Nanobody recognition of a Xanthomonadales methyltransferase domain protein

The target is a methyltransferase type 11 domain-containing protein from Xanthomonadales, and the sequence used here may be a single domain of it.

Target sequence: MHAPIGDVFNLAEIENLLALEWSWVSNAPLTVPAGPAISLAPARWPAMPMHSSHQSVIRLHLAGDGLGGDLNCSMSALPLETDGVQLIVVRHLFDVLGPHEELESELMRVLAPGGVLCLFGFNPASTWRLWWLQHALHGMPMPRWNSPAQTRRRLAALDAVQSQHGYLGGSWPSSSAMDARGNGQRWHGAWSLVARKQRIAARAVDSHLRRKRVELAPGLARLSSRRAGM

Starting nanobody (VHH): EVQLVESGGGLVQPGGSLRLSCAASGRTFSIEYIGWFRQAPGQEREFVALIDWFDGGTDYSDSAKGRFTISRDNAKNTVYLQMNSLKPEDTGVYFCAAFSPGVVPKLYWGQGTQVTVSS

Predicted complex (target, then binder):
Amino acid sequence: MHAPIGDVFNLAEIENLLALEWSWVSNAPLTVPAGPAISLAPARWPAMPMHSSHQSVIRLHLAGDGLGGDLNCSMSALPLETDGVQLIVVRHLFDVLGPHEELESELMRVLAPGGVLCLFGFNPASTWRLWWLQHALHGMPMPRWNSPAQTRRRLAALDAVQSQHGYLGGSWPSSSAMDARGNGQRWHGAWSLVARKQRIAARAVDSHLRRKRVELAPGLARLSSRRAGM
Amino acid sequence: EVQLVESGGGLVQPGGSLRLSCAASGRTFSIEYIGWFRQAPGQEREFVALIDWFDGGTDYSDSAKGRFTISRDNAKNTVYLQMNSLKPEDTGVYFCAAFSPGVVPKLYWGQGTQVTVSS
Repeated sequence: MHAPIGDVFNLAEIENLLALEWSWVSNAPLTVPAGPAISLAPARWPAMPMHSSHQSVIRLHLAGDGLGGDLNCSMSALPLETDGVQLIVVRHLFDVLGPHEELESELMRVLAPGGVLCLFGFNPASTWRLWWLQHALHGMPMPRWNSPAQTRRRLAALDAVQSQHGYLGGSWPSSSAMDARGNGQRWHGAWSLVARKQRIAARAVDSHLRRKRVELAPGLARLSSRRAGM
Repeated sequence: EVQLVESGGGLVQPGGSLRLSCAASGRTFSIEYIGWFRQAPGQEREFVALIDWFDGGTDYSDSAKGRFTISRDNAKNTVYLQMNSLKPEDTGVYFCAAFSPGVVPKLYWGQGTQVTVSS
């Protein structure tokens, strides 16, 4: 027995999307500092894409009213230190929860300055809405729709900067392989969002000497959103 | 706010061609894309093709690629679906749909036009 929304992620069409997202993250020119990472998903999923062979990954998924997996915790109080994580990948979790201010705040708290947050969601502006409606008529739940613009605004209020988003998944769910190198169009089935946590030096909290070791990657502006529009 | 009227359906033999039209009226400047969907008897509606209302970018289902072409005539606010090499599996009601993303995203549907491919 498993949760109803979890069952949608076992459909071949959705598994193909998840594989495409995996390929997208693996090929994105992200500059991620070495250190711990968090992977969040609606259910227990395979390990997140490898951006660094030296990152230790904490895998979390929904468990009752909180999170389970490598840790068991409340969404409002992650048992992780402030600024302790260099990469957070969230795959479709907010499509199940909807916007979740407490969890978003906690994720941004544990993310280190200059660290990377990468999110995936189903696109509310996509042609996939008919496909979702058809499945909902057969008892499958609808996603809690979140747009990348709304998500960007919420994260900006939590010190996320340099955010960019793109699209993937094609115009209709398909059990056939999809080209991971393809150009994302704004009507495609899923979106990606990449952002960074603001560096402390931009707030004049400390001398620049200590903060010079927190790199601002020169290629941050070349993140996935420049490729997603192709 | 947006009204769509399909036309051009009919009976055709396998291997034949048809051209469907979707005339848009009303608040057409709010449309971001128009697409074609089809529904065979006893089946759910499925995506066929779409076109970006303003820049003309297109996308096709796997079953439509290479056989169908979507196009538009901006002067007439009309989108066309040229269907070539038709197969019995293409039989169904073809619906035009327009997507308006607005504050509350909306999907507007036409009434549909019947396409029957049989020998």

The site on the target combines helical residues, including T127, R129, L130 and L133, with loop residues, including P124 to S126, S171, W172 and Q185 to H188. Numbering runs sequentially along each chain and follows no antibody scheme. All structures and outcomes described here are computed, from predicted complexes assessed at their interface, and none is measured. Each round alters the best design so far, beginning with a nanobody that the calculation cannot place reliably on the target.

1. The substitutions D52E and D55G in CDR2, with P105A in CDR3, are together predicted to be beneficial. The binder now adopts a defined pose, in which E52 forms a salt bridge with target R186 and rests against target W187. G55 makes no persistent contact, and A105 only grazes target P124 and R129. The longer reach of glutamate is a plausible cause of the gain, although this round cannot separate the three changes. All are carried forward.

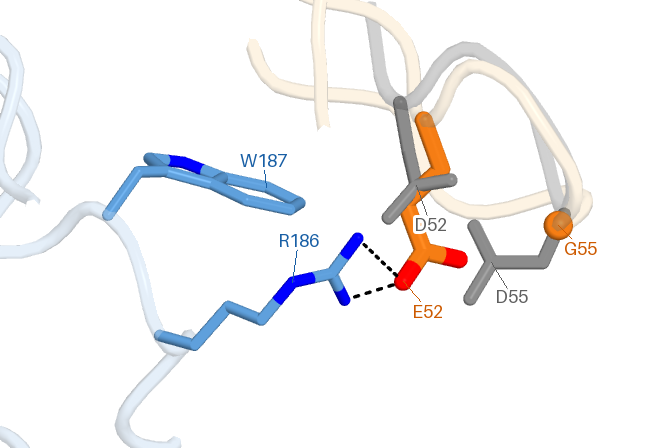
D52E and D55G are shown with target R186 and W187, with old side chains in gray, new ones in orange and target residues in blue. Only one of the repeated predictions is pictured each time, with dashes for its possible hydrogen bonds; some don't hold up in repeat predictions, and the text doesn't count them.

2. L50E and D59H in CDR2, combined with F99V in CDR3, are strongly disfavored by the calculation. In the best design so far, L50 and D59 lie against target W187, D59 hydrogen-bonds to target S171 and H188, and F99 touches target A125. The variant has no reliable pose and is set aside. Burying a charge beside the tryptophan could be costly, as could losing the aspartate or the phenyl ring.

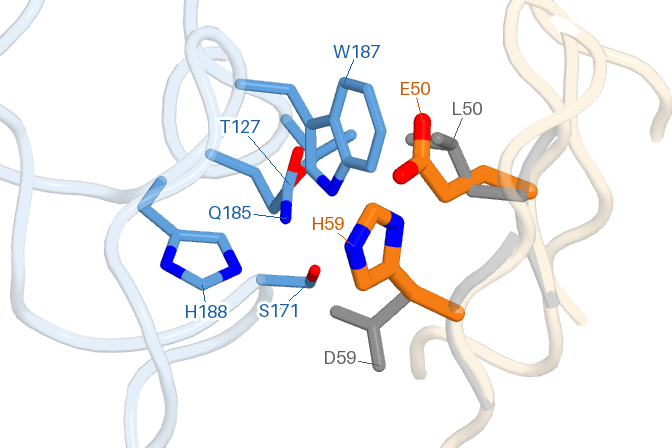
D59H and L50E are shown with target T127, S171, Q185, W187 and H188.

3. Y33R, in CDR1, has a large negative predicted effect. The tyrosine hydrogen-bonds to the target backbone at A125 and T127 and packs against T127 and W187, whereas the arginine variant finds no settled position. A flexible cation probably substitutes poorly for a ring here, especially near target R186. Y33 stays.

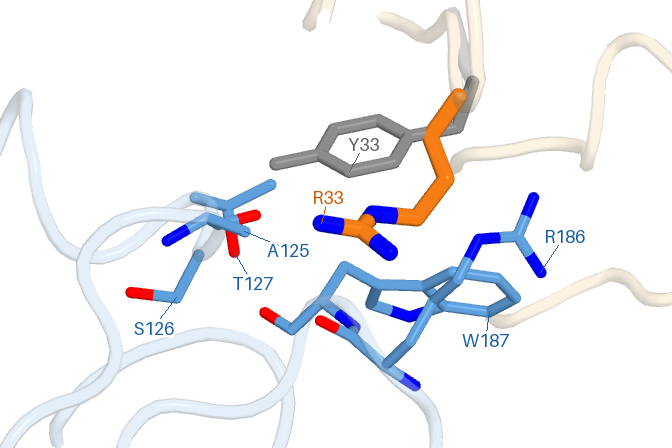
Y33R is shown with target A125, S126, T127, R186 and W187.

4. Y33F, at the same position, is predicted to be neutral. Removing the hydroxyl ends the hydrogen bonds to the target backbone, but the ring still meets target T127 and W187. The pose shifts: binder F99 moves from target A125 to T127 and L130, binder D59 settles against target S171, and binder W109 leaves target L130. The ring seems to matter more than the hydroxyl, though repacking may offset some loss. Tyrosine is retained.

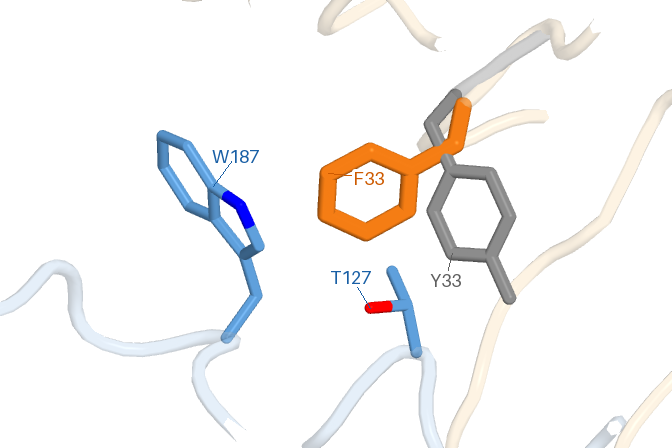
Y33F is shown with target T127 and W187.

5. A105D, in CDR3, is neither favored nor disfavored by the calculation. Where alanine only brushes the target, aspartate packs against R129 and L133 and forms a salt bridge with R129. Among the changes elsewhere, binder E32 loses its salt bridge to target R186, and binder Y33 trades its hydrogen bonds to the target backbone for bonding to R186. Gains and losses appear to cancel, and A105 remains.

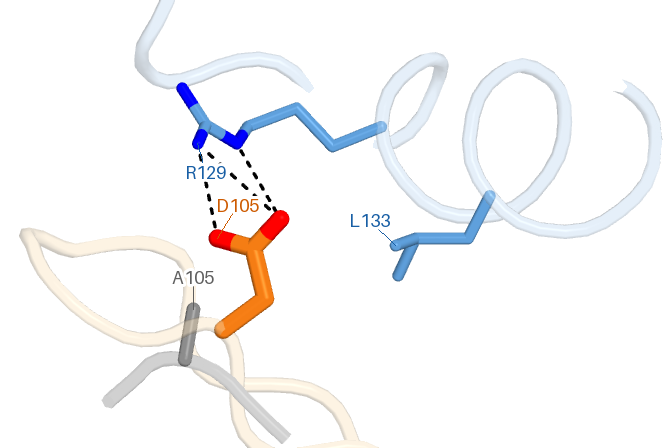
A105D is shown with target R129 and L133.

6. The pair Y33I in CDR1 and D59M in CDR2 underperforms severely in silico. It removes the ring that lies against target T127 and W187, along with the carboxylate that bonds to target S171 and H188, and no dependable pose emerges. Aliphatic side chains apparently cannot fill at least one of these roles. Neither substitution is kept.

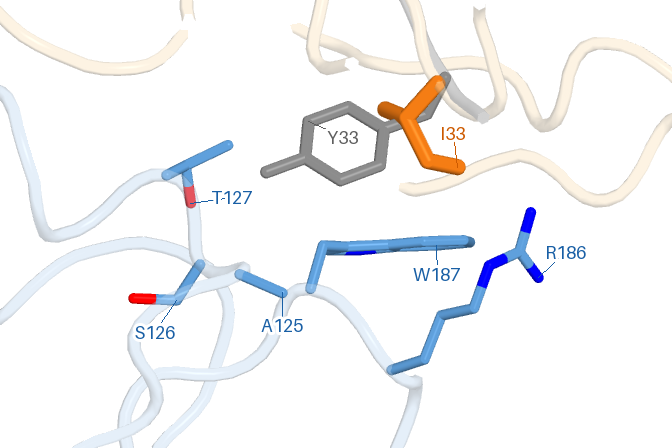
Y33I is shown with target A125, S126, T127, R186 and W187.

7. E52L, in CDR2, is predicted to be strongly deleterious. Leucine could in principle pack against target W187 as glutamate does, but it cannot form the salt bridge with target R186, and the binder is no longer placed with confidence. This single change suggests that nonpolar bulk is not enough at position 52. E52 stays.

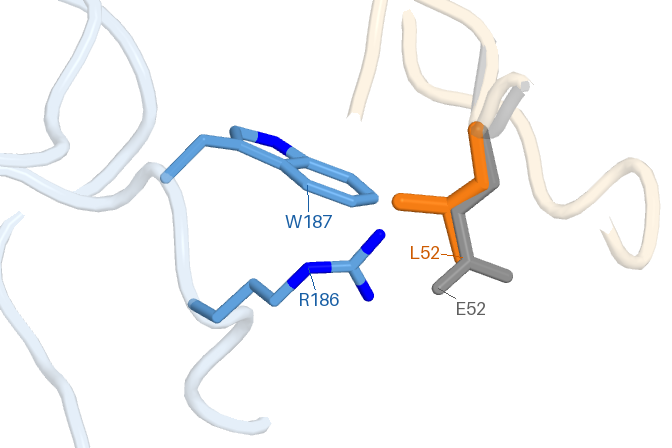
E52L is shown with target R186 and W187.

8. P101D, in CDR3, is favored by the calculation. Neither proline nor aspartate touches the target consistently. Binder F99 moves from target A125 to T127, and binder Y33 loses its hydrogen bond to the backbone of target T127. These contacts do not explain the gain, which might reflect a freer loop or longer-range attraction to the site's arginines. D101 joins the best design so far.

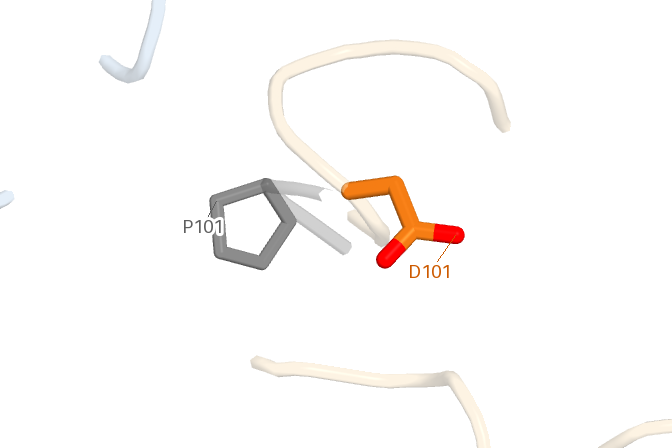
P101D is shown, with no target residue close enough to be drawn.

9. L50V and D59E, both in CDR2, have a neutral predicted effect. V50 keeps leucine's contact with target W187 and also meets target T127. D59 at this stage bonds to target S171 and leans on W187, while E59 extends the hydrogen bonding to W187 and H188 and packs against both. The additional contacts bring no net advantage, and opposing effects of the two substitutions cannot be excluded. The pair is not adopted.

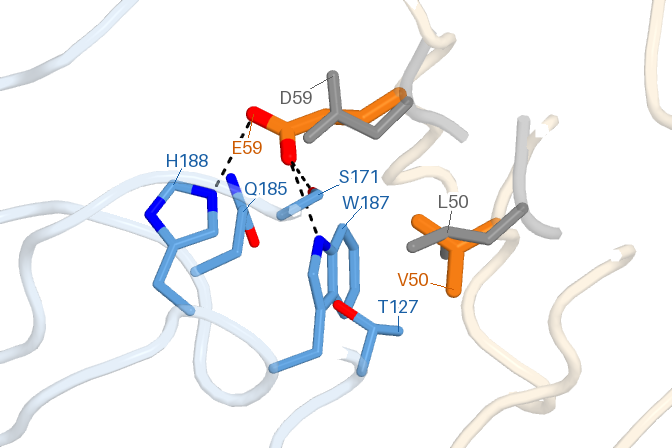
D59E and L50V are shown with target T127, S171, Q185, W187 and H188.

10. V103A, in CDR3, performs about as well in silico as the best design so far. Valine only skims target P124, and alanine is similarly marginal against target P124 and R129. Trimming a side chain with so little contact presumably costs little. V103 is retained.

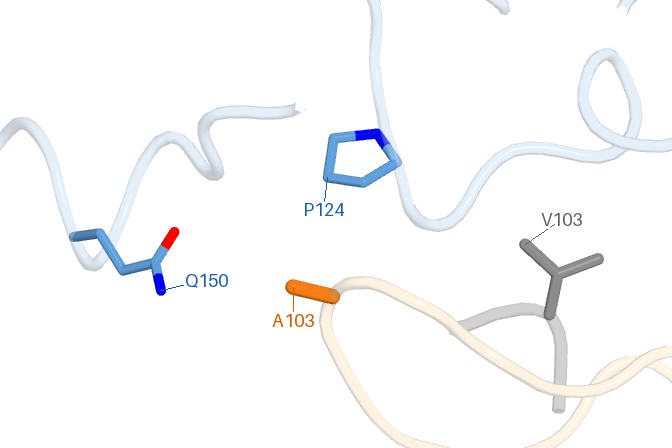
V103A is shown with target P124 and Q150.

11. E52K, in CDR2, is heavily disfavored by the calculation. The acid that pairs with target R186 and lies on W187 becomes a base, and the defined pose is lost. Repulsion from the arginine may contribute, but the leucine result suggests that losing the carboxylate is damaging enough. Glutamate is kept.

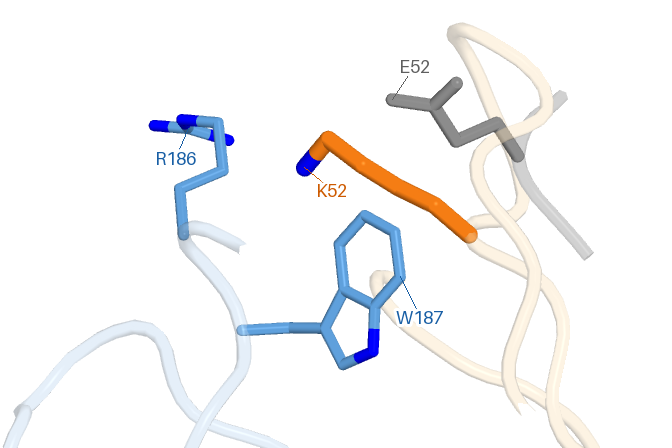
E52K is shown with target R186 and W187.

12. Y33F, E52Y and F99Y, one in each CDR, together have a strongly negative predicted effect. Beforehand, Y33 bonds to the backbone of target A125, E52 pairs with target R186, and F99 packs against target T127. Afterward the binder has no reliable placement. Since Y33F alone is neutral in round 4, and both E52L and E52K fare badly, E52Y is the likeliest cause, though F99Y may contribute. None is carried forward.

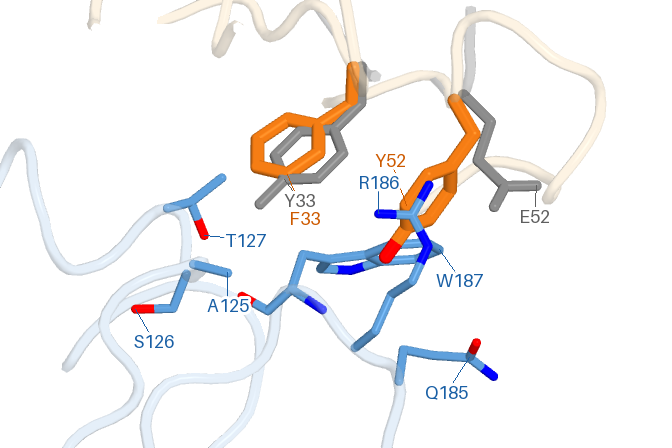
Y33F and E52Y are shown with target A125, S126, T127, Q185, R186 and W187.

13. Y33E in CDR1 with V103W in CDR3 underperforms by a wide margin in silico. A carboxylate replaces the ring against target W187, and a bulky indole replaces a valine that scarcely reaches target P124. With no trustworthy pose to inspect, lost packing cannot be distinguished from new crowding. The variant is dropped.

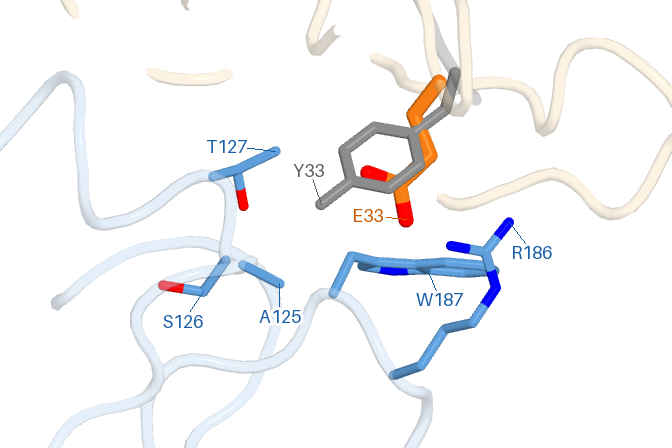
Y33E is shown with target A125, S126, T127, R186 and W187.

14. Y33W in CDR1 and D59S in CDR2 are together predicted to be highly deleterious. The original residues both touch target W187 and hydrogen-bond to target A125 and S171, respectively, while the variant has no well-defined pose. Tryptophan may be too large for the tyrosine's space, or serine may lack the reach and charge of aspartate. Both original residues stay.

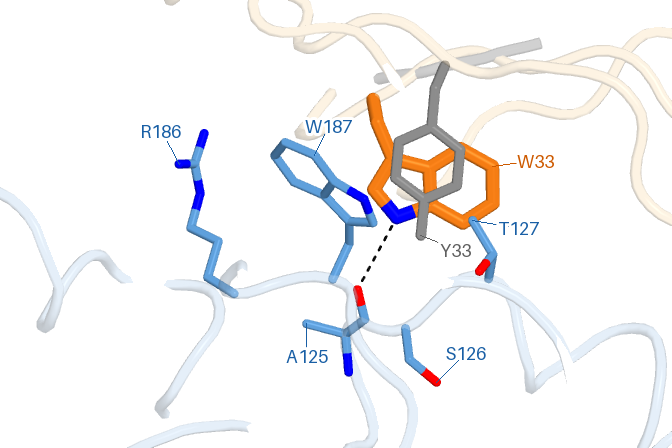
Y33W is shown with target A125, S126, T127, R186 and W187.

15. Y33E, now made alone, is strongly disfavored by the calculation. Without the tyrosine that packs against target W187 and bonds to the backbone of target A125, the binder again cannot be placed reliably. This substitution is therefore sufficient to account for round 13, leaving the effect of V103W unknown. Either charge fares badly here while phenylalanine is tolerated, which points to a need for the ring. Y33 is retained.

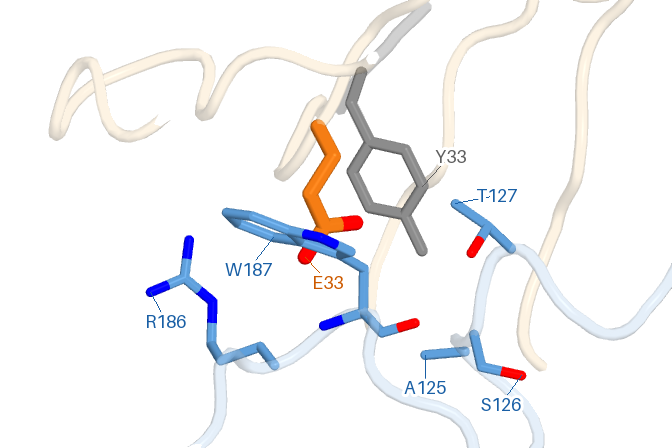
Y33E is shown beside target A125, S126, T127, R186 and W187.

16. For E32G, in CDR1, the predicted effect is positive. The salt bridge from E32 to target R186 gives way to a hydrogen bond from the glycine backbone, and binder D101 now forms a salt bridge with that arginine. Binder Y33 regains its bond to the backbone of target T127, and binder F99 touches target S126. Removing the glutamate may free R186 for a better-placed partner and let CDR1 sit closer. G32 is carried forward.

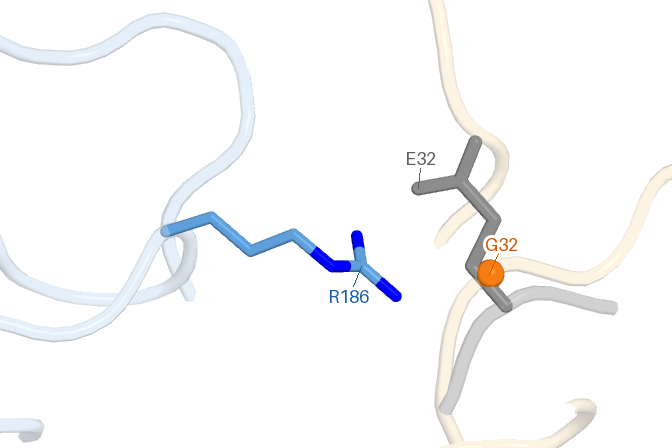
E32G is shown with target R186.

17. D59E in CDR2 with L107Y in CDR3 outperforms the best design so far in silico. E59 keeps the hydrogen bond to target S171, adds bonds to W187 and H188, and packs against H188 in place of W187. Where leucine meets only target L130, Y107 spreads across R129, L130 and L133. Nearby, binder V104 packs against target P124 and binder A105 bonds to it backbone to backbone, while binder F99 leaves target S126. Because D59E belongs to a neutral pair in round 9, the tyrosine is a plausible source of the gain, but neither change is tested alone. Both are kept.

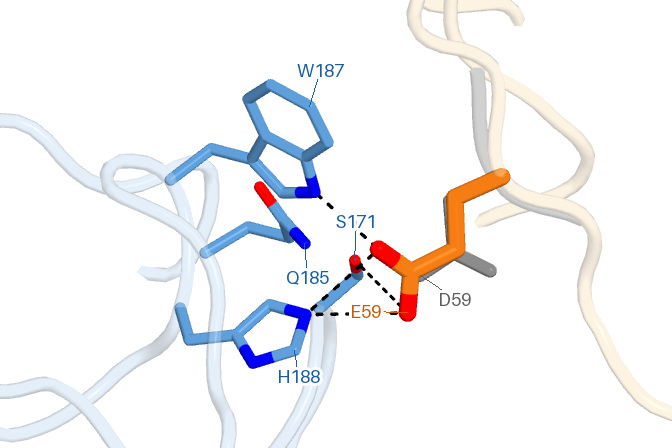
D59E is shown with target S171, Q185, W187 and H188.

The best design overall comes from round 17 and carries E32G, D52E, D55G, D59E, P101D, P105A and L107Y. It far outperforms the starting nanobody in silico, although its interface is predicted with only moderate confidence.

Final sequence: EVQLVESGGGLVQPGGSLRLSCAASGRTFSIGYIGWFRQAPGQEREFVALIEWFGGGTEYSDSAKGRFTISRDNAKNTVYLQMNSLKPEDTGVYFCAAFSDGVVAKYYWGQGTQVTVSS

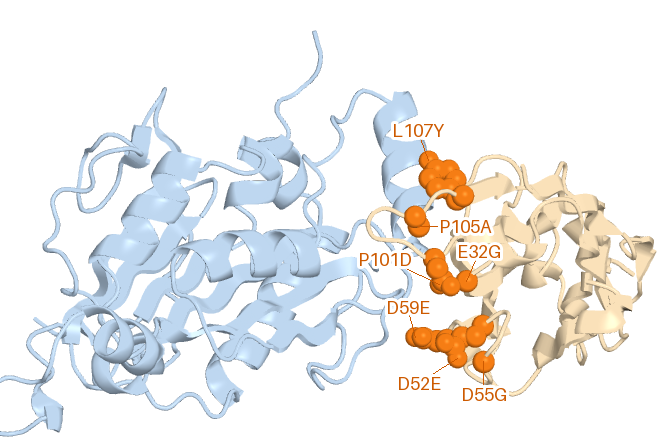
The whole final complex is shown with the target in pale blue, the binder in pale orange and the side chains that differ from the start as orange spheres.

The predictions favor a binder built around target R186 and W187. The clearest preferences are glutamate at binder position 52, which pairs with the arginine and lies against the tryptophan, and tyrosine or phenylalanine at position 33, which packs against target T127 and W187. An acid at position 59 suits the polar groups of target S171 and H188, and leucine or valine appears to suit position 50. Glycine at 32 and aspartate at 101 are each favored, and in the final model both engage target R186.

Along the target helix, the predictions favor broad aromatic cover: binder F99, Y107 and the framework residues F37 and W109 together lie over target T127, R129, L130 and L133. Binder V104 and A105 meet target P124. The framework also contributes F47 against target S171 and W172, and E44 and R45 around target Q134 and H135, although no round tests the framework positions.

The predictions argue most directly against a charge at position 33 and against a nonpolar or basic residue at position 52. Isoleucine or tryptophan at 33, tyrosine at 52, glutamate at 50, non-acidic residues at 59 and replacements of F99 occur only in disfavored combinations, so the case against each is weaker. An added salt bridge or hydrogen bond does not ensure a predicted gain, and should be weighed against what the rest of the interface gives up.